Student: The target is an HPt domain-containing protein from Flavobacteriales: MEMHPRFDQYDAIFGDDPQAYQEFLEALEATLIKSKRNLLEAAAAQDWNVISATRHSLKPTMTLLGAEPVNDLLHQWRPSMSALDPSALDAMLSLVLDAIADKKAKTA

The starting binder is a nanobody: QVQLVESGGGLVQAEGSLRLSCLVSGDVSNVIAMGWYRQAPGKQREFVARIFLFGIIHYADSVRGRFTISKDNSKKTLYLQMGSLQPEDTAVYYCRLSASGSYWGQGTQVTVSS

Modelled complex:
Amino acid sequence: MEMHPRFDQYDAIFGDDPQAYQEFLEALEATLIKSKRNLLEAAAAQDWNVISATRHSLKPTMTLLGAEPVNDLLHQWRPSMSALDPSALDAMLSLVLDAIADKKAKTA
Amino acid sequence: QVQLVESGGGLVQAEGSLRLSCLVSGDVSNVIAMGWYRQAPGKQREFVARIFLFGIIHYADSVRGRFTISKDNSKKTLYLQMGSLQPEDTAVYYCRLSASGSYWGQGTQVTVSS
């Protein structure tokens, strides 16, 4: 359960444009707050369309951040699985959001 | 390999309109942002507009309210609708894609005559 989000790939993409980087980090933070809320609500409602769409949308970003435990957990959020673990998702996405907030503060 | 091809530039009178297009070809993974930059003769390249993969849009102050950025994912095309054009908007306009790499088009000339 150890996860250490990394920004090295985003540093490479945005390293020559600090303003774009700040804008990206703000957009990412806002999006993940919304996605977390949507996933937790969809899990409670068993809204598999929202779960699947949000999993697909987040996967490339979680991969670039090195947050593969999020991808692994959401891969298991399927109609064939009898138990979802929304507390685990909440904790993992909160860790990612904390890392983004820290990165924003260090590059501000 | 990724290529960006701009089109829609040209000569237009002041107060006129143009629509720029940027066609993205090739396999692109992890698209983060797409945007427009411009460079006038003797000046540094400057930001014009950007749309992030999440739909959040930013504009430079000098174009806010006059230009509109949009995209059509099905056509792999980024647009810049430019209205109320002024001679100060004269520049080469470049499309940029920020993904696993940073990619630029070759540019399209926009010339606004008084």

How does it sit?

Tutor: All structures and outcomes here are computed rather than measured. Numbering runs sequentially along each chain, not by an antibody scheme.

The binder covers a mostly helical surface. In CDR1, Asn30 meets target Leu64, and Ile32 meets target Tyr10, Phe14 and Phe24. CDR2 lies along target residues Ala20 to Thr31, with its Arg50 forming salt bridges to target Asp17 and Glu23. Framework Tyr37 hydrogen-bonds to target Asp17, and CDR3's Arg96 pairs with target Asp16 and Asp17.

Student: Take Asn30→Arg, Ile56→Tyr, His58→Asp and Arg96→Asn. The old residues touch target Leu64, Ala27, Glu23 and the two aspartates, respectively. Is predicted binding impaired?

Tutor: No, it's preserved, though the pose shifts. Tyr56 lies against target Phe24 and Ala27, while binder Ile32 moves toward target Gln9, Ile13 and Leu64. The Arg96 salt bridges and Tyr37 hydrogen bond disappear, perhaps offset by the new packing. The start remains the running best.

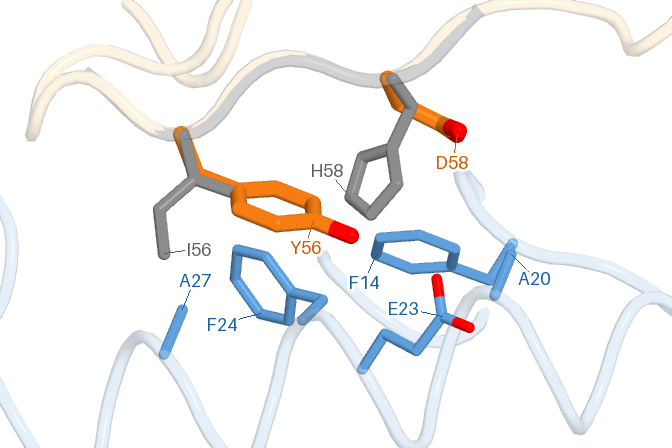
Ile56→Tyr and His58→Asp near target Phe24, Ala27 and Glu23, with the old binder laid onto the new pose (old side chains gray, new orange, target blue). The close-ups each come from a single predicted structure, whose polar contacts are dashed; the text counts only contacts that most of the models share.

Student: Do Asn30→Thr, Arg96→Glu and Ser100→Arg improve predicted binding? Asn30 touches target Leu64, Arg96 holds the aspartates, and CDR3's Ser100 has no steady contact.

Tutor: No, it's far worse, with no reliable pose. Glu96 would bring negative charge toward target Asp16 and Asp17, a plausible cause, though three mutations come together.

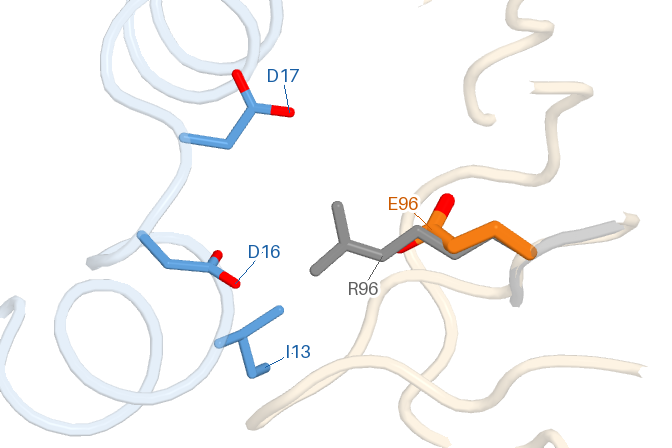
Arg96→Glu near target Asp16 and Asp17, with the variant laid onto the earlier pose.

Student: In CDR2, Leu53 grazes target Thr61, and Phe54 rests on target Leu28 and Thr31. Is Leu53→Ile with Phe54→Tyr and Arg96→Tyr expected to enhance or reduce affinity?

Tutor: It's expected to reduce it greatly, and the binder's placement is uncertain. Tyr96 cannot form salt bridges, and Tyr54 adds a hydroxyl at a largely nonpolar contact. Either could contribute.

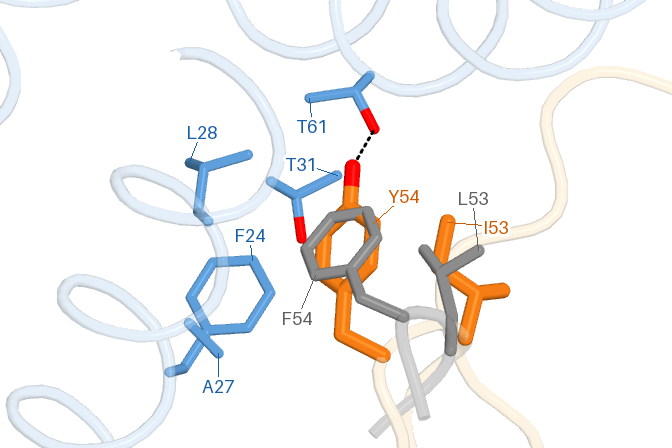
Phe54→Tyr and Leu53→Ile near target Leu28, Thr31 and Thr61.

Student: Does Phe54→Pro alone, at that Leu28 and Thr31 contact, impair predicted binding?

Tutor: Yes, it's impaired, and no dependable pose emerges. Proline removes the broad aromatic surface and restricts the backbone, so both packing and loop shape may suffer.

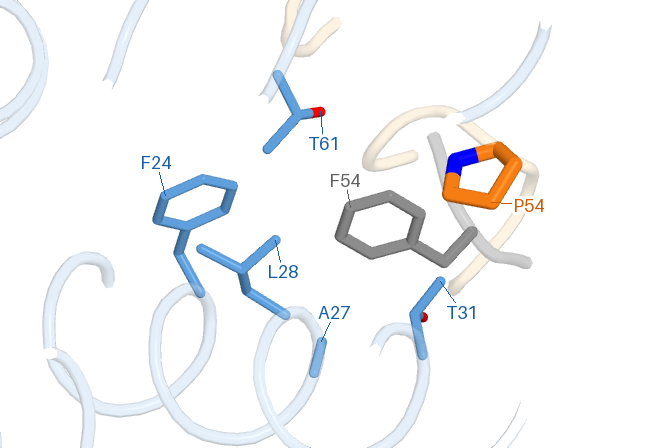
Phe54→Pro near target Leu28 and Thr31.

Student: Consider Phe52→His, Phe54→Arg, Ile56→Met and Ser98→Gly. Binder Phe52 lies against target Glu23 and Phe24, Phe54 and Ile56 follow the same helix, and CDR3's Ser98 brushes target Ile13 and Phe14. Does modelled binding go up?

Tutor: No, it falls sharply, leaving no trustworthy pose. Polar or charged groups probably suit this helix face less well than the two phenylalanines, but no mutation is isolated.

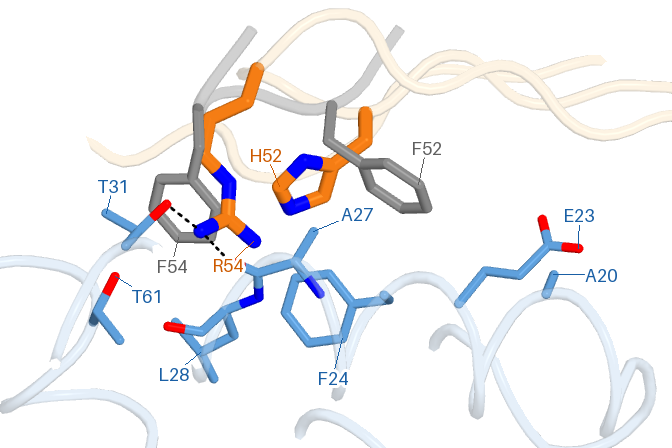
Phe54→Arg and Phe52→His near target Glu23, Phe24, Leu28 and Thr31.

Student: What about Phe52→Thr, Phe54→Gln and Ile56→Met, at those same helix contacts: enhancing or reducing?

Tutor: They're expected to be strongly reducing, and the pose is unresolved. The replacements are uncharged, which suggests that losing nonpolar coverage may be enough.

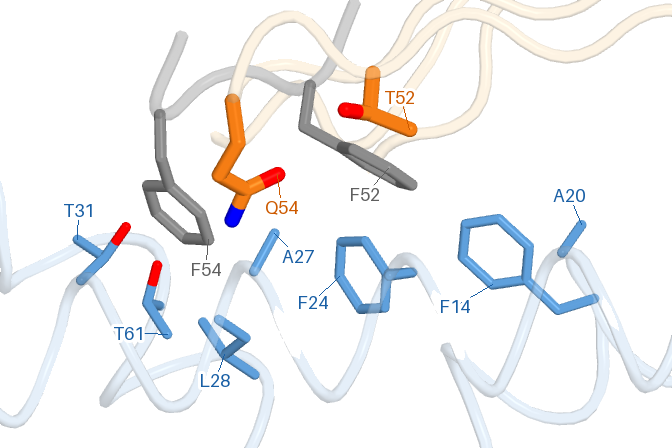
Phe52→Thr and Phe54→Gln near target Phe24, Leu28 and Thr31.

Student: Is predicted binding impaired by Asn30→Ile, Ile32→Tyr and Phe52→Arg? The originals touch target Leu64, the Tyr10–Phe14–Phe24 cluster, and Glu23 and Phe24, respectively.

Tutor: Yes, severely, with no convincing placement. Tyrosine may crowd the aromatic cluster, and arginine may fit poorly against target Phe24, but their effects can't be separated.

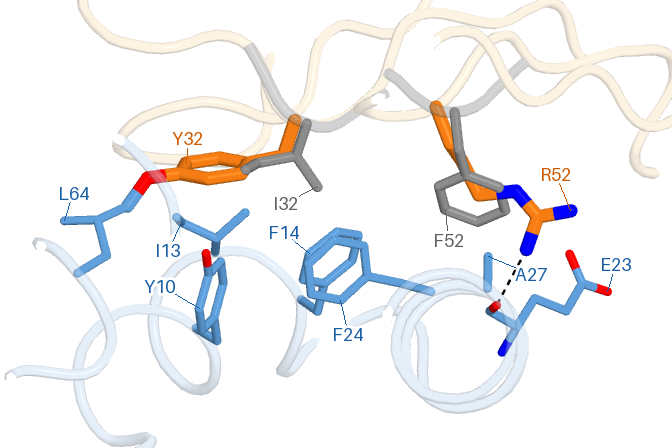
Ile32→Tyr and Phe52→Arg near target Tyr10, Phe14, Glu23 and Phe24.

Student: Binder Ser98 only skims target Ile13 and Phe14. Does Ser98→Phe make predicted binding better?

Tutor: Yes, it goes up. Phe98 packs against target Ile13, Phe14 and Ala20, and binder Ile32 also gains contact with Ile13. The ring probably buries hydrophobic surface that serine leaves uncovered. This becomes the running best.

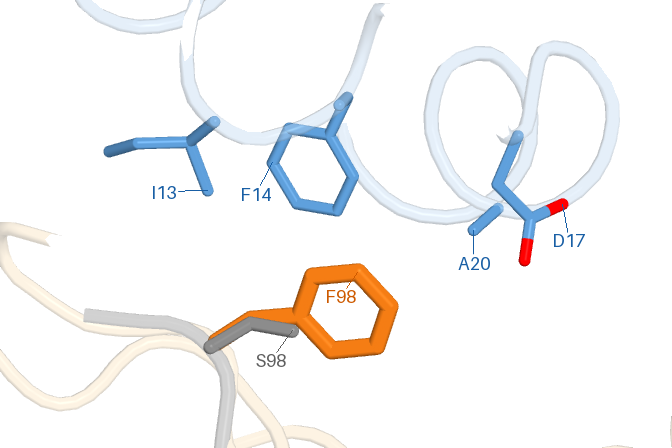
Ser98→Phe near target Ile13, Phe14 and Ala20.

Student: With Phe98 in place, is Arg96→Ile, at the salt bridges to target Asp16 and Asp17, enhancing or reducing?

Tutor: It's expected to be heavily reducing, without a credible pose. Isoleucine offers the carboxylates neither charge nor hydrogen bonds, which likely explains it. Asn96 is tolerated in the earlier variant, but it is polar and comes with other mutations and a shifted pose.

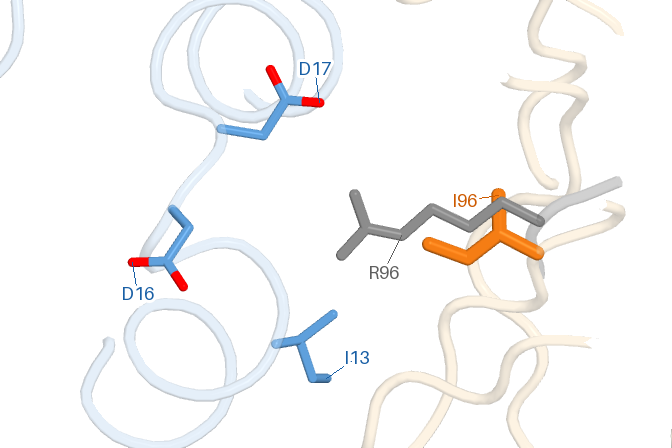
Arg96→Ile near target Asp16 and Asp17.

Student: Does Phe52→Ala, at the contact with target Glu23 and Phe24, impair modelled binding?

Tutor: Yes, it does. Ala52 makes no lasting target contact, and no neighbor gains one, so the lost packing seems to go unreplaced.

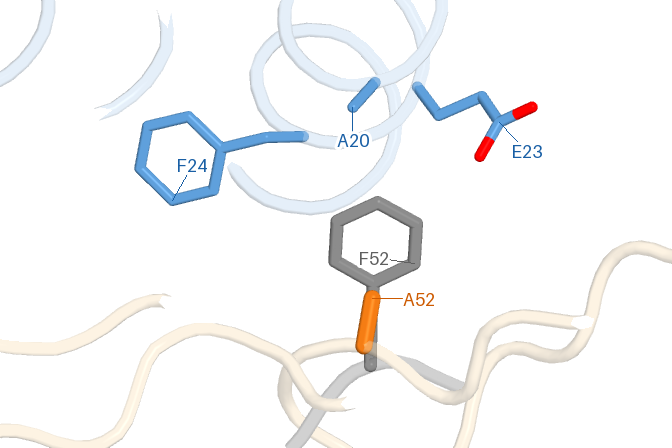
Phe52→Ala near target Glu23 and Phe24.

Student: And Phe52→Gly, at the same contact: is predicted binding any better than the running best's?

Tutor: No, it stays about the same. Gly52 has no steady contact either, but binder Leu53 now reaches target Phe24 and Leu28, while Phe54 leaves Leu28. Glycine's flexibility may let a neighbor fill in where alanine doesn't. The running best keeps Phe52.

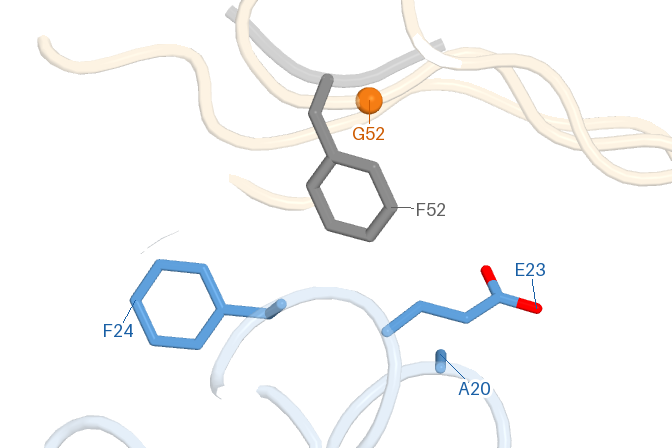
Phe52→Gly near target Glu23 and Phe24.

Student: CDR3's Ser102 lightly touches target Ile13. Is Ser102→Tyr expected to raise or lower affinity?

Tutor: It's expected to do neither, and it isn't kept. Binder Phe52 gains contact with target Phe14, but Tyr102 finds no steady partner, so its bulk apparently adds little.

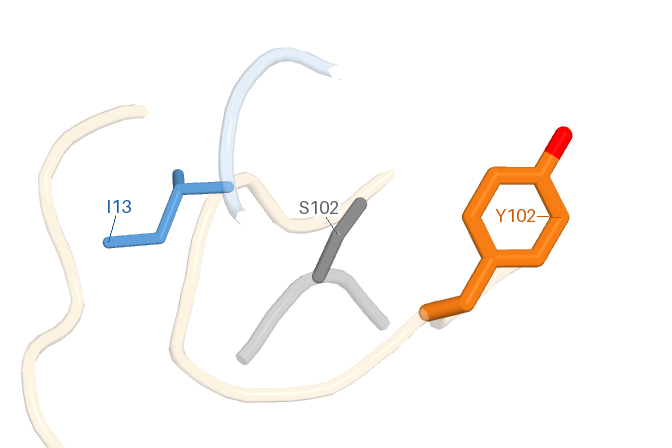
Ser102→Tyr near target Ile13.

Student: Binder Ile32 sits against target Tyr10, Ile13, Phe14 and Phe24, His58 against Glu23, and Ser100 just reaches Ile13. Do Ile32→Leu, His58→Lys and Ser100→Asn impair predicted binding?

Tutor: Not at all; it's enhanced, and all three enter the running best. Leu32 keeps the same four partners, Lys58 still touches Glu23, Asn100 has no steady contact, and binder Phe54 loses target Leu28. Leucine may fit the cluster better, or lysine may complement the acidic surface, although no salt bridge appears. None can be credited alone.

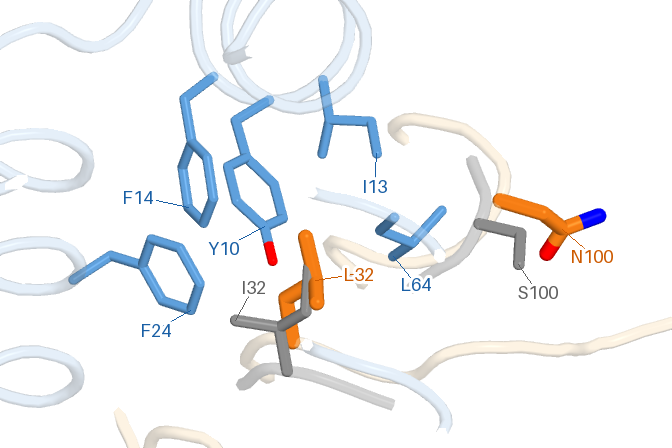
Ile32→Leu and Ser100→Asn near target Tyr10, Ile13, Phe14 and Phe24.

Student: CDR3's Gly101 grazes target Ile13. Does Gly101→Ala improve computed binding?

Tutor: No, it's about level. Alanine makes the same marginal contact, so the methyl group seems to bury little. The running best is unchanged.

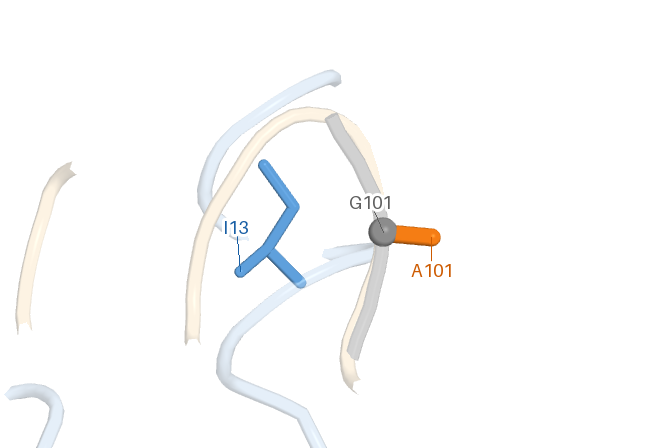
Gly101→Ala near target Ile13.

Student: Now take Val31→Ile, Leu53→Gln, Ile56→Val and Gly101→Ala. CDR1's Val31 has no steady contact, Leu53 and Gly101 brush target Thr61 and Ile13, and Ile56 rests on target Ala27. Enhancing or reducing?

Tutor: They're expected to be enhancing, and all four join the running best. The contacts are essentially unchanged, so they don't explain the gain. Ala101 is neutral alone, which points to the other mutations or the combination.

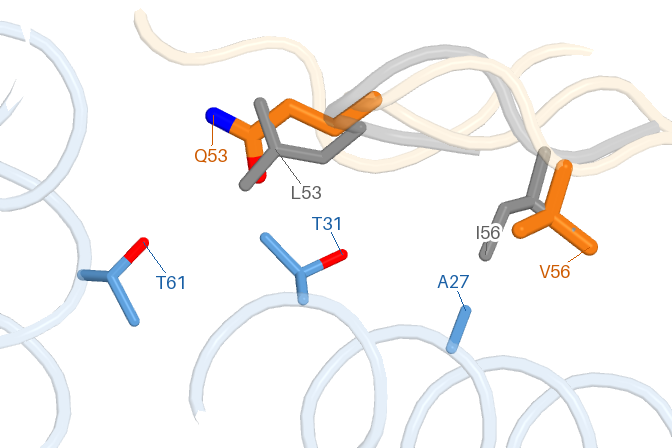
Ile56→Val and Leu53→Gln near target Ala27 and Thr61.

Student: Binder Phe52 covers target Glu23 and Phe24, Phe54 covers Thr31, and Phe98 covers Ile13 and Phe14. Is predicted binding impaired by Phe52→Lys, Phe54→Asn and Phe98→Tyr?

Tutor: Yes, badly, and no pose can be trusted. Three nonpolar contacts become more polar at once, which probably makes them costlier to bury.

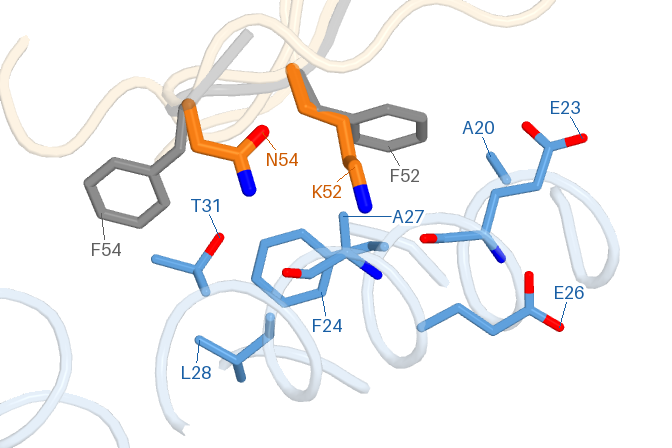
Phe52→Lys and Phe54→Asn near target Glu23, Phe24 and Thr31, with the variant laid onto the earlier pose.

Student: Which design is best overall?

Tutor: The one carrying Val31→Ile, Ile32→Leu, Leu53→Gln, Ile56→Val, His58→Lys, Ser98→Phe, Ser100→Asn and Gly101→Ala. It has a confidently modelled interface and is predicted to bind far better than the start: QVQLVESGGGLVQAEGSLRLSCLVSGDVSNILAMGWYRQAPGKQREFVARIFQFGVIKYADSVRGRFTISKDNSKKTLYLQMGSLQPEDTAVYYCRLFANASYWGQGTQVTVSS

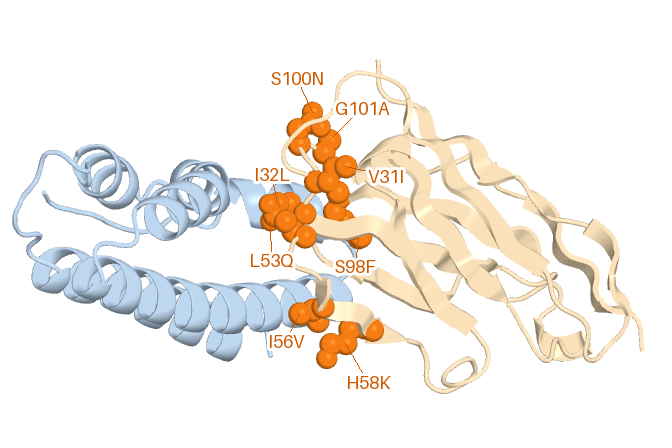
The whole final complex, with the target pale blue, the binder pale orange and side chains that differ from the start as orange spheres.

Student: So what does this target want from a binder?

Tutor: The predictions favor hydrophobic cover for target Tyr10, Ile13, Phe14 and Phe24, supplied by an aliphatic residue at binder position 32 and phenylalanines at 52 and 98. Phe98 is the only gain traced to a single mutation. Further along the helix, they favor Phe54 against target Thr31 and a modest aliphatic residue at 56 against Ala27.

For the target's acidic Asp16, Asp17 and Glu23, the favored designs offer Arg50, Arg96 and Lys58, plus the Tyr37 hydrogen bond.

The predictions argue against hydrophobic or acidic residues at 96, proline at 54, making 52 and 54 polar together, and shrinking 52 unless a neighbor takes over its packing. Extra bulk at 101 or 102 alone brings no predicted benefit.